# A two-helix minibinder against a PH domain-containing protein from [Clostridium] fimetarium

Target sequence: MCIWLMFEEFTPISLKLSNNQIVAEHLKVEYAINIDDIKEIKIITQLPRTQKRMGTGMDKLEKGSFSVDGYGDCDLCLNPQNKTFIVVTTASNTYFLSDEDNAVTQKVYEEVEKSNIIYH

Starting design sequence: SREEEFFRLFREFIRILLEYKERLKEAGKNRHDELLDIVVNTFAEYVENGEDPEEIVRKLRSRLEALLNQ

Backbone model:
């Protein structure tokens, strides 16, 4: 019924660092990315065009499996109306992520990037 | 008003959902699908039956505590 759509629309997307992992989640979707497995992280301000494969696509929420122009099939957990997104690449996957708060997305990027520099 | 009560209660349900989601993770329990079902179905009971907000919140928390302790 319409009640679960209300929970989808009004439950905030969460992006955080916990236990040496980037954790992105929204309701049943959760991506836990070990920082040690990250080959590349970058921050972008323009989301490439996305096409849903197997997931949820709403005006303020894209989560699950999507095709992303220039990247192929990726895993998303983001608000496409946000101004700031991180792109996380591992050996086996590429993730496009954001928090509801652009500042939180920026902080996660900075903390992970700082960690990568230290391991240089 | 009825609309004000509805949205206040809905926001409280979201807060409780997020609280228990964290408690499940801390307990090492992978029962997030059951958690969501309980929250959504309990809110549906309020919508359909017009139950007292404080009673339906107590019912929700009781159901979620049972989930944690099972």
């Amino acid at each position: 019924m319409c009640i679960w759509l209300m929970f989808e629309e009004f439950t905030p997307i969460s992006l955080k660092l916990s236990n040496n992992q980037i954790v992105a989640e929204h309701l049943k979707v959760e991506y836990a990315i070990n920082i040690d497995d990250i080959k590349e992280i970058k921050i972008i301000t323009q989301l490439p065009r996305t096409q849903k494969r197997m997931g949820t696509g709403m005006d303020k929420l894209e989560k699950g499996s999507f095709s992303v122009d220039g990247y192929g099939d990726c895993d998303l957990c983001l608000n496409p109306q946000n101004k700031t997104f991180i792109v996380v690449t591992t050996a086996s996957n590429t993730y496009f992520l954001s928090d509801e708060d652009n500042a939180v997305t920026q902080k996660v990027y900075e903390e992970v990037e700082k960690s990568n520099i230290i391991y240089h | 008003s009825r609309e004000e009560e509805f949205f206040r209660l809905f926001r409280e349900f979201i807060r409780i959902l997020l609280e228990y989601k964290e408690r499940l993770k801390e307990a090492g329990k992978n029962r997030h699908d059951e958690l969501l079902d309980i929250v959504v179905n309990t809110f549906a009971e309020y919508v359909e039956n017009g139950e007292d907000p404080e009673e339906i919140v107590r019912k929700l928390r009781s159901r979620l505590e049972a989930l944690l302790n099972q």

The target is a PH domain-containing protein from [Clostridium] fimetarium, and the sequence shown may be one domain of a longer protein. The binder is a 70-residue minibinder. No measured affinities support anything below: the structures and the outcomes alike are computed predictions.

## The target site and the starting interface

The site has two characters. One part is greasy: the target's helical residues Ile3, Trp4, Met6, Phe7 and Phe10, with Met1, Thr11 and Pro12 in loops nearby. The other is charged: Lys16, Glu25 and Glu30 on strands, with Leu27 and Lys28 in a loop.

In the starting model, binder helix 1 set Phe6, Phe10, Phe13, Ile14 and Leu18 along the target's Met6, Phe7, Phe10 and Pro12. Farther along that helix, binder Lys21, Glu22 and Lys25 met the charged strands. Binder helix 2 placed Asp33 and Leu36 by the Leu27–Lys28 loop, and Val39, Val40, Phe43 and Val47 by Ile3, Trp4 and Phe7.

Each round tested replacements on the reference, the best design so far. A variant became the new reference only if it was predicted to bind more tightly.

## Helix 1 against Phe7, Pro12 and Lys16

Round 1 tested F13I + E22Y, both on binder helix 1. Variant F13I + E22Y, scored against the target: a large predicted loss in affinity, so the reference stood. Binder Phe13 had rested on the target's Phe7, while binder Glu22 formed a salt bridge with Lys16 despite lying near the like-charged Glu25. The variant's placement could not be modelled reliably, so its contacts are unknown. One plausible factor is that tyrosine lacks the negative charge that glutamate offered Lys16.

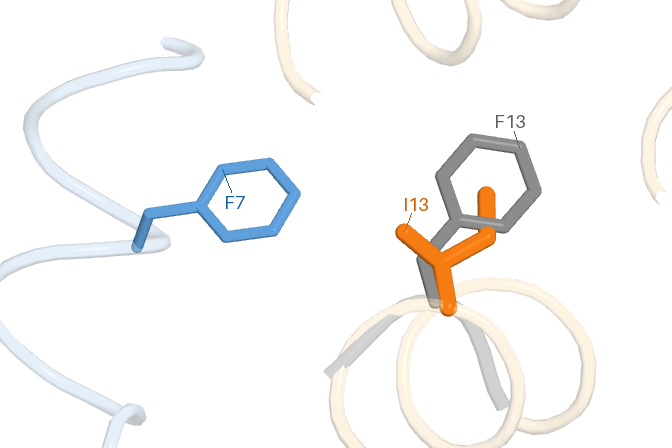
F13I beside the target's Phe7, with the variant laid onto the earlier design's pose; the old side chain is gray, the new one orange and the target residue blue. These views use one predicted model apiece and draw its polar contacts as dashes; the discussion ignores those that don't recur across predictions.

Round 2 tested L18E + D33E, on helices 1 and 2 of the binder. The interaction made by the L18E + D33E variant was predicted to lose much of its strength against the reference, which was kept. Binder Leu18 had sat against the target's Pro12, and binder Asp33 against Lys28. No dependable pose emerged for the variant. D33E preserves the negative charge, whereas L18E puts a charge where a greasy side chain had met proline, a likely but unisolated cause.

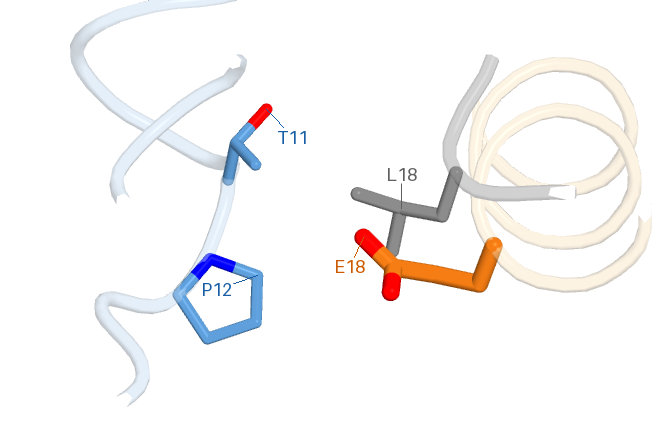
L18E near the target's Thr11 and Pro12.

## Helix 2 over Ile3 and Trp4, and the charged strands

Round 3 tested V40L + A44M, both on binder helix 2. Variant V40L + A44M is annotated as strongly affinity-lowering, again a prediction, and was not carried forward. Binder Val40 had touched the target's Ile3, Trp4 and Phe7; Ala44 made only slight contact with Ile3. The new arrangement could not be placed with confidence. Methionine is much bulkier than alanine, so crowding near Ile3 may have contributed.

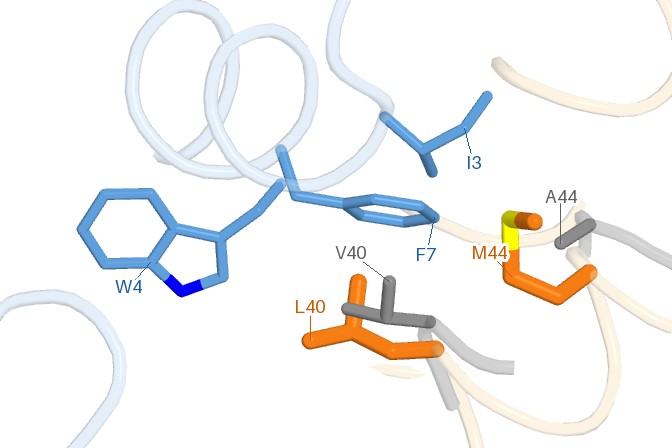
V40L and A44M near the target's Ile3, Trp4 and Phe7.

Round 4 tested I14V + K25M on binder helix 1. The complex formed by the target and the binder bearing I14V + K25M is predicted to be much looser than with the reference, which stayed in place. Valine at 14 kept the contact with the target's Phe7 but lost Phe10. Lys25 had bridged Glu25 and Glu30, with Lys16 close by; Met25 only grazed Lys16, Glu25 and Val29. Elsewhere, binder Lys21 lost its hydrogen bond to the backbone of Leu27, and Leu36 its contact with Lys28. Removing a positive charge beside two glutamates probably hurt, though I14V may share the cost.

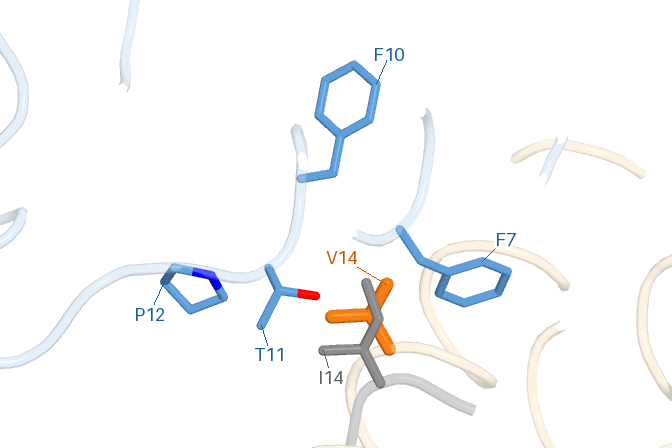
I14V near the target's Phe7, Phe10, Thr11 and Pro12.

Round 5 tested A44K + E48H on binder helix 2. For the binder in complex with the target, the A44K + E48H variant is predicted to be an affinity-reducing change, and the reference was retained. Lys44 made fuller contact with the target's Ile3 than Ala44 had, while residue 48 made no steady contact before or after. Binder Ile14 lost Phe10, Lys25 lost its salt bridge with Glu30, and Lys21 moved its backbone hydrogen bond from Leu27 to His26. A charged lysine is a poor match for greasy Ile3, which may be part of the explanation.

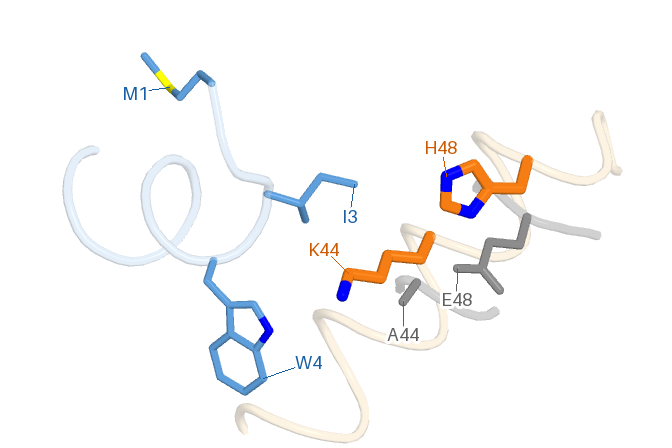
A44K and E48H near the target's Met1, Ile3 and Trp4.

Round 6 tested K21R + V40L, one replacement on each binder helix. Variant K21R + V40L, scored against the target: a predicted loss in affinity, leaving the reference unchanged. Arg21 kept the salt bridge with the target's Glu25 and gained contact with Lys28, but its hydrogen bond moved from the backbone of Leu27 to that of His26. Leu40 retained Trp4 and Phe7 without Ile3. Binder Lys25 also lost its salt bridge with Glu30, and Leu36 its contact with Lys28. Arginine and Lys28 carry like charges, so their closeness may have been costly; the pair of replacements cannot be separated.

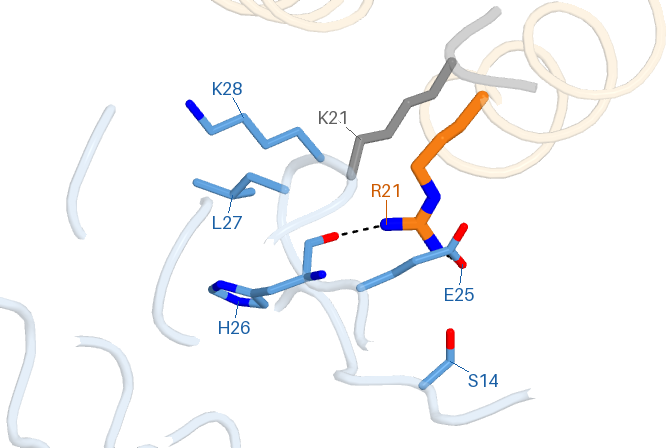
K21R near the target's Ser14, Glu25, His26, Leu27 and Lys28.

## Position 25 and the Leu27–Lys28 loop

Round 7 tested K25R + H32N, at the end of binder helix 1 and the start of helix 2. The interaction made by the K25R + H32N variant was predicted to gain strength over the reference, and it became the new reference. Asn32 formed a hydrogen bond to the backbone of the target's Leu27, where His32 had made no steady contact. Arg25 stayed near like-charged Lys16, but the modelled salt bridges with Glu25 and Glu30 were gone. The new polar contact from Asn32 is therefore the more visible candidate for the gain, although neither replacement was tested alone.

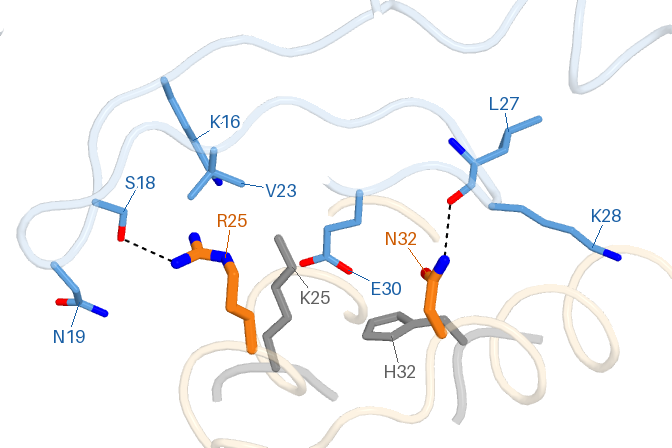
K25R and H32N near the target's Lys16, Ser18, Asn19, Val23, Leu27, Lys28 and Glu30.

Round 8 tested F6M + L18A + F43L, spread over both binder helices. Variant F6M + L18A + F43L is annotated, by prediction, as strongly affinity-lowering, and was set aside. Met6 of the binder still met Met6 of the target. Ala18 no longer reached Pro12, and Leu43 kept Phe7 but lost Ile3. Binder Val40 picked up Ile3, while Ile14 lost Phe10. Smaller side chains at 18 and 43 probably left less greasy contact, without showing which mattered more.

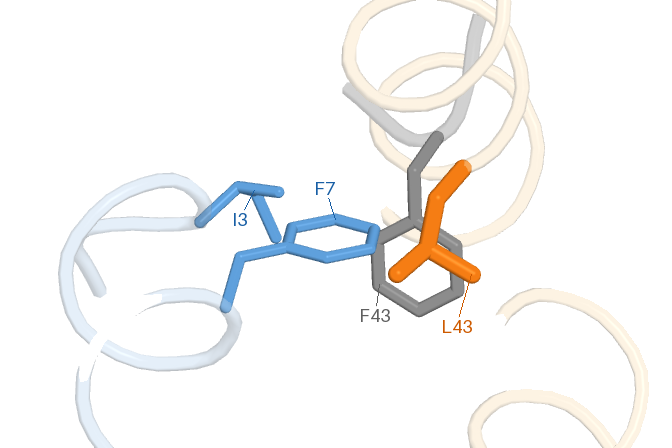
F43L near the target's Ile3 and Phe7.

Round 9 tested I14V + R25Q + D33N. The complex formed by the target and the binder bearing I14V + R25Q + D33N is predicted to be much looser than with the reference, which remained. Binder Ile14 had touched the target's Phe7, Phe10 and Thr11, Arg25 had lain near Lys16, and Asp33 had made slight contact with Lys28. No reliable pose was available afterwards. Valine is smaller than isoleucine and may cover less of the phenylalanines, but the other two replacements also altered charge.

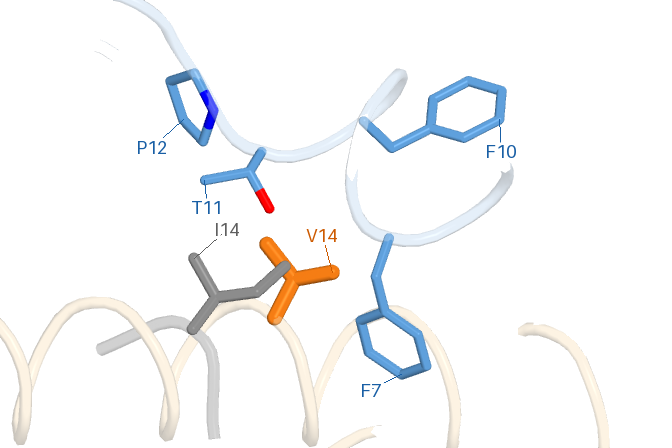
I14V near the target's Phe7, Phe10, Thr11 and Pro12.

## Position 40, the Pro12 end and the glutamates

Round 10 tested L9V + V40F, one replacement on each binder helix. For the binder in complex with the target, the L9V + V40F variant is predicted to be an affinity-enhancing change, and it became the reference. Residue 9 touched nothing steadily on the target before or after. Phe40 met Ile3 and Trp4, where Val40 had met Trp4 and Phe7, and binder Leu17 gained contact with Phe7. This exchange of greasy partners does not clearly explain the gain.

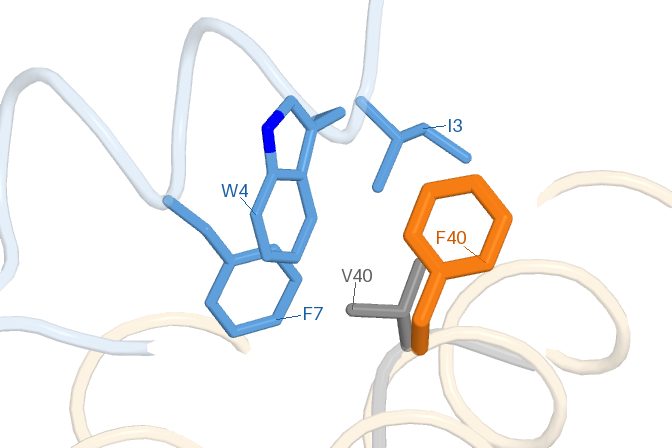
V40F near the target's Ile3, Trp4 and Phe7.

Round 11 tested L18F + K21E + L36H. Variant L18F + K21E + L36H, scored against the target: a large predicted loss in affinity, with no change of reference. Binder Leu18 had covered Pro12, and Leu36 had covered Leu27 and Lys28. Lys21 had bridged Glu25 and Glu30 and hydrogen-bonded to the backbone of Leu27. The variant had no trustworthy pose. Glutamate at 21 would face two glutamates with the wrong charge, a likely contributor among three changes.

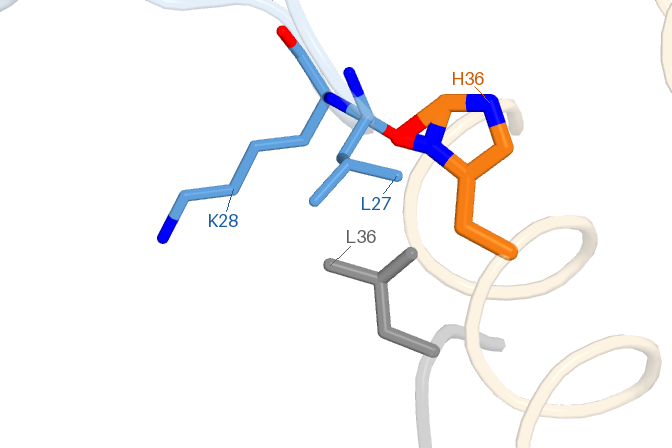
L36H near the target's Leu27 and Lys28.

Round 12 tested R25H + F43I. The interaction made by the R25H + F43I variant was predicted to lose much of its strength against the reference, which was kept. Arg25 had formed a salt bridge with the target's Glu25; His25 made only light contact with Lys16 and Ser18. Ile43 kept both Ile3 and Phe7. Binder Ile14 lost Phe10 and Thr11, and Lys21 lost its salt bridge with Glu30. Histidine is usually mostly uncharged near neutral pH, so weaker attraction to the glutamates is a reasonable inference.

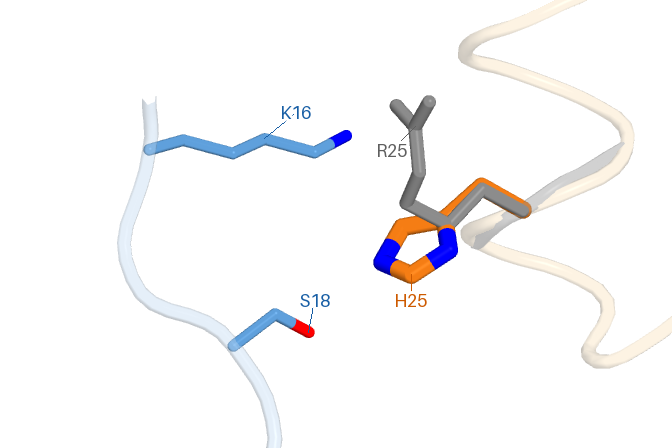
R25H near the target's Lys16 and Ser18, with the old binder laid onto the new pose.

Round 13 tested F10D + K21Y on binder helix 1. Variant F10D + K21Y is annotated as strongly affinity-lowering, as a prediction, and went no further. Binder Phe10 had nestled among the target's Met6, Phe7 and Phe10, while Lys21 had served Glu25, Glu30 and the backbone of Leu27. The variant could not be placed dependably. Aspartate brings a charge into greasy surroundings, which probably counted against it, alongside the loss of lysine's charge.

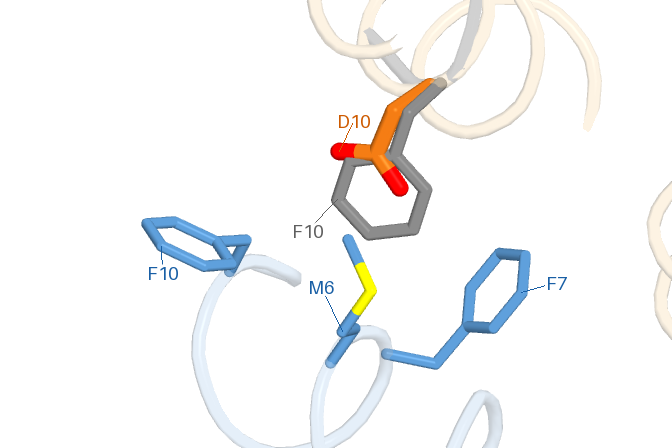
F10D near the target's Met6, Phe7 and Phe10, with the variant laid onto the earlier design's pose.

Round 14 tested L18Y + R25P on binder helix 1. The complex formed by the target and the binder bearing L18Y + R25P is predicted to be much looser than with the reference, which was retained. Tyr18 held Pro12, added Thr11 and made a hydrogen bond to the backbone of Pro12. Pro25, however, had no steady contact with the target, and the salt bridge with Glu25 vanished. Binder Asp33 gained Lys28 and Phe40 gained Phe7, while Ile14 lost Phe10 and Thr11, and Leu17 lost Phe7. Proline tends to disrupt helices and carries no side-chain charge, so R25P may have outweighed the new contacts.

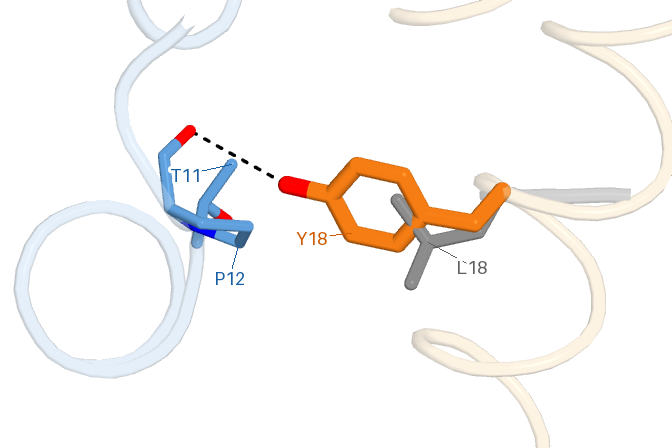
L18Y near the target's Thr11 and Pro12, with the old binder laid onto the new pose.

## The binder's loop, the Phe10 region and the charged edge

Round 15 tested F10L + N30Y + F40V, in helix 1, the loop between the helices, and helix 2. For the binder in complex with the target, the F10L + N30Y + F40V variant is predicted to be an affinity-enhancing change, and it became the reference. Leu10 kept the target's Met6, Phe7 and Phe10. Tyr30 of the binder, replacing an asparagine without steady contacts, touched and hydrogen-bonded to Glu30 of the target. Val40 returned to Trp4 and Phe7, giving up Ile3. Binder Phe7 gained Phe10 and Phe13 gained Phe7, while Leu17 lost Phe7. The new polar contact from Tyr30 may have helped, but the three replacements were not separated.

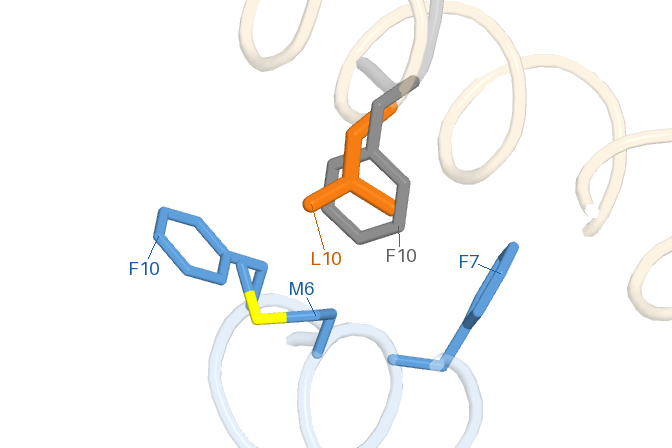
F10L near the target's Met6, Phe7 and Phe10.

Round 16 tested K21F + R25L on binder helix 1. Variant K21F + R25L, scored against the target: a large predicted loss in affinity, so the reference stood. Binder Lys21 and Arg25 had each bridged Glu25 and Glu30, with Arg25 also near Lys16. No confident placement followed. Both replacements remove positive charge beside the glutamates, the likeliest reason for the drop.

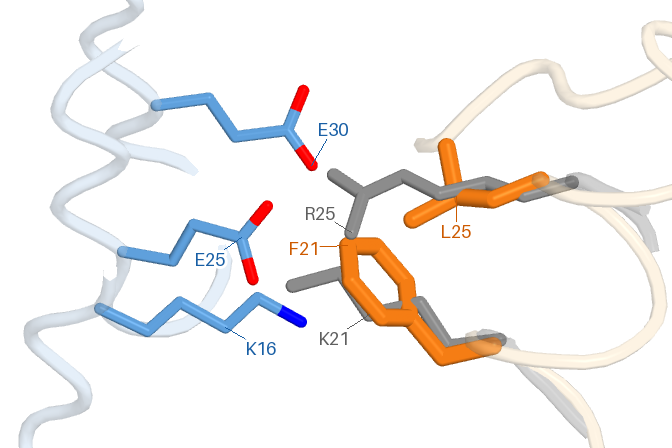
R25L and K21F near the target's Lys16, Glu25 and Glu30, with the variant laid onto the earlier design's pose.

Round 17 tested L10Y + L36V, one replacement on each binder helix. The interaction made by the L10Y + L36V variant was predicted to lose strength against the reference, which was unchanged. Tyr10 kept Met6, Phe7 and Phe10 and added a hydrogen bond to the backbone of Thr11. Val36 kept Leu27 and Lys28 and added Trp4. Binder Asp33 and Asp37 gained Lys28, the latter through a salt bridge, and Phe43 gained Met6. Against this, binder Phe7 and Ile14 lost Phe10, and Phe13 lost Phe7. Those lost greasy contacts may matter, but the mixed picture does not settle the result.

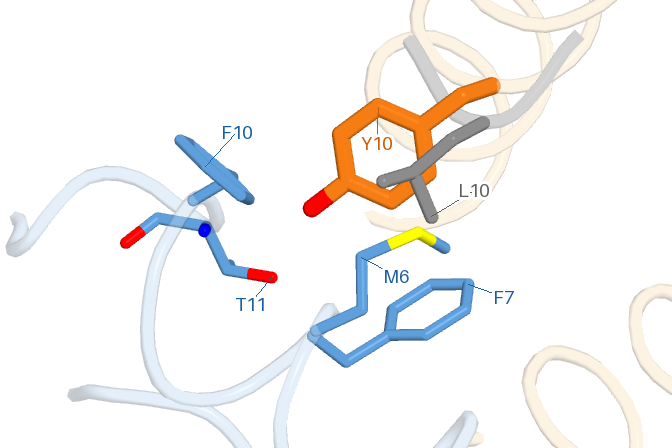
L10Y near the target's Met6, Phe7, Phe10 and Thr11.

Round 18 tested K21E + E22A on binder helix 1. Variant K21E + E22A is annotated as strongly affinity-lowering, once more by prediction, and was not adopted. Lys21 had bridged Glu25 and Glu30; Glu21 instead lay near like-charged Glu25. Ala22 lost the salt bridge with Lys16 and had no steady contact. Binder Asn32 lost its contact with Glu30, and Leu36 exchanged Lys28 for Trp4. Charge repulsion at 21 and a lost ion pair at 22 both fit the outcome.

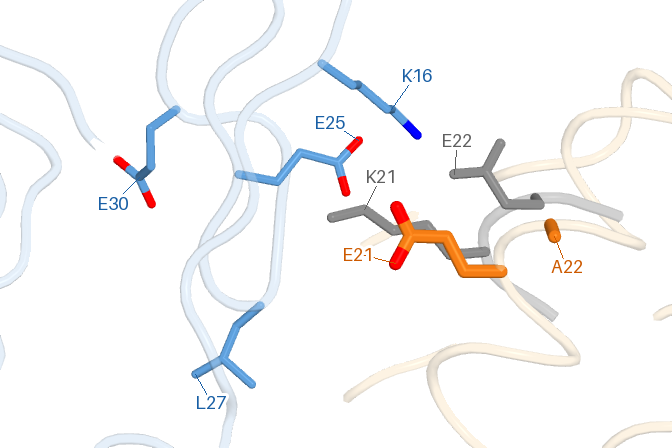
K21E and E22A near the target's Lys16, Glu25, Leu27 and Glu30.

## The final design and what this target wants

The best design was the reference from round 15. It differs from the start by L9V, F10L, K25R, N30Y and H32N, and is predicted to bind far more tightly.

Final design sequence: SREEEFFRVLREFIRILLEYKERLREAGKYRNDELLDIVVNTFAEYVENGEDPEEIVRKLRSRLEALLNQ

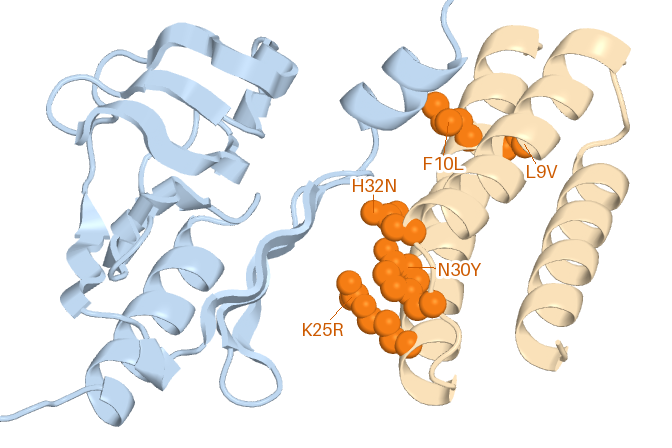
The whole final complex, with the target in pale blue, the binder in pale orange and the side chains that differ from the start as orange spheres.

The predictions favor a binder that matches both characters of the site. On helix 1, positions 6, 7, 10, 13, 14 and 18 supply greasy contact to the target's Met1, Met6, Phe7, Phe10, Thr11 and Pro12. Leucine at 10 belonged to an improved combination, whereas aspartate and tyrosine there appeared in weaker ones. Isoleucine at 14 and leucine at 18 are the safer choices, since every variant replacing them fared much worse, always with other changes present.

Toward the strands, the predictions favor positive charge at 21 and 25, facing Glu25 and Glu30, and negative charge at 22, facing Lys16. Lysine is the best-supported choice at 21, and arginine at 25 was carried forward. Uncharged or reversed side chains at these positions are best avoided, as is proline at 25. Tyrosine at 30 and asparagine at 32 add polar contacts with Glu30 and the Leu27 backbone, though their separate contributions are unknown.

On helix 2, the predictions favor greasy side chains at 36, 39, 40, 43 and 47. Leucine at 36 and phenylalanine at 43 outlasted their tested replacements. Position 40 is less settled: valine and phenylalanine both appeared in improved designs, while leucine appeared only in weaker ones. A small residue at 44 looks prudent near Ile3, since methionine and lysine both came with losses. Nearly all these lessons rest on combined replacements, so single changes would be the natural way to test them.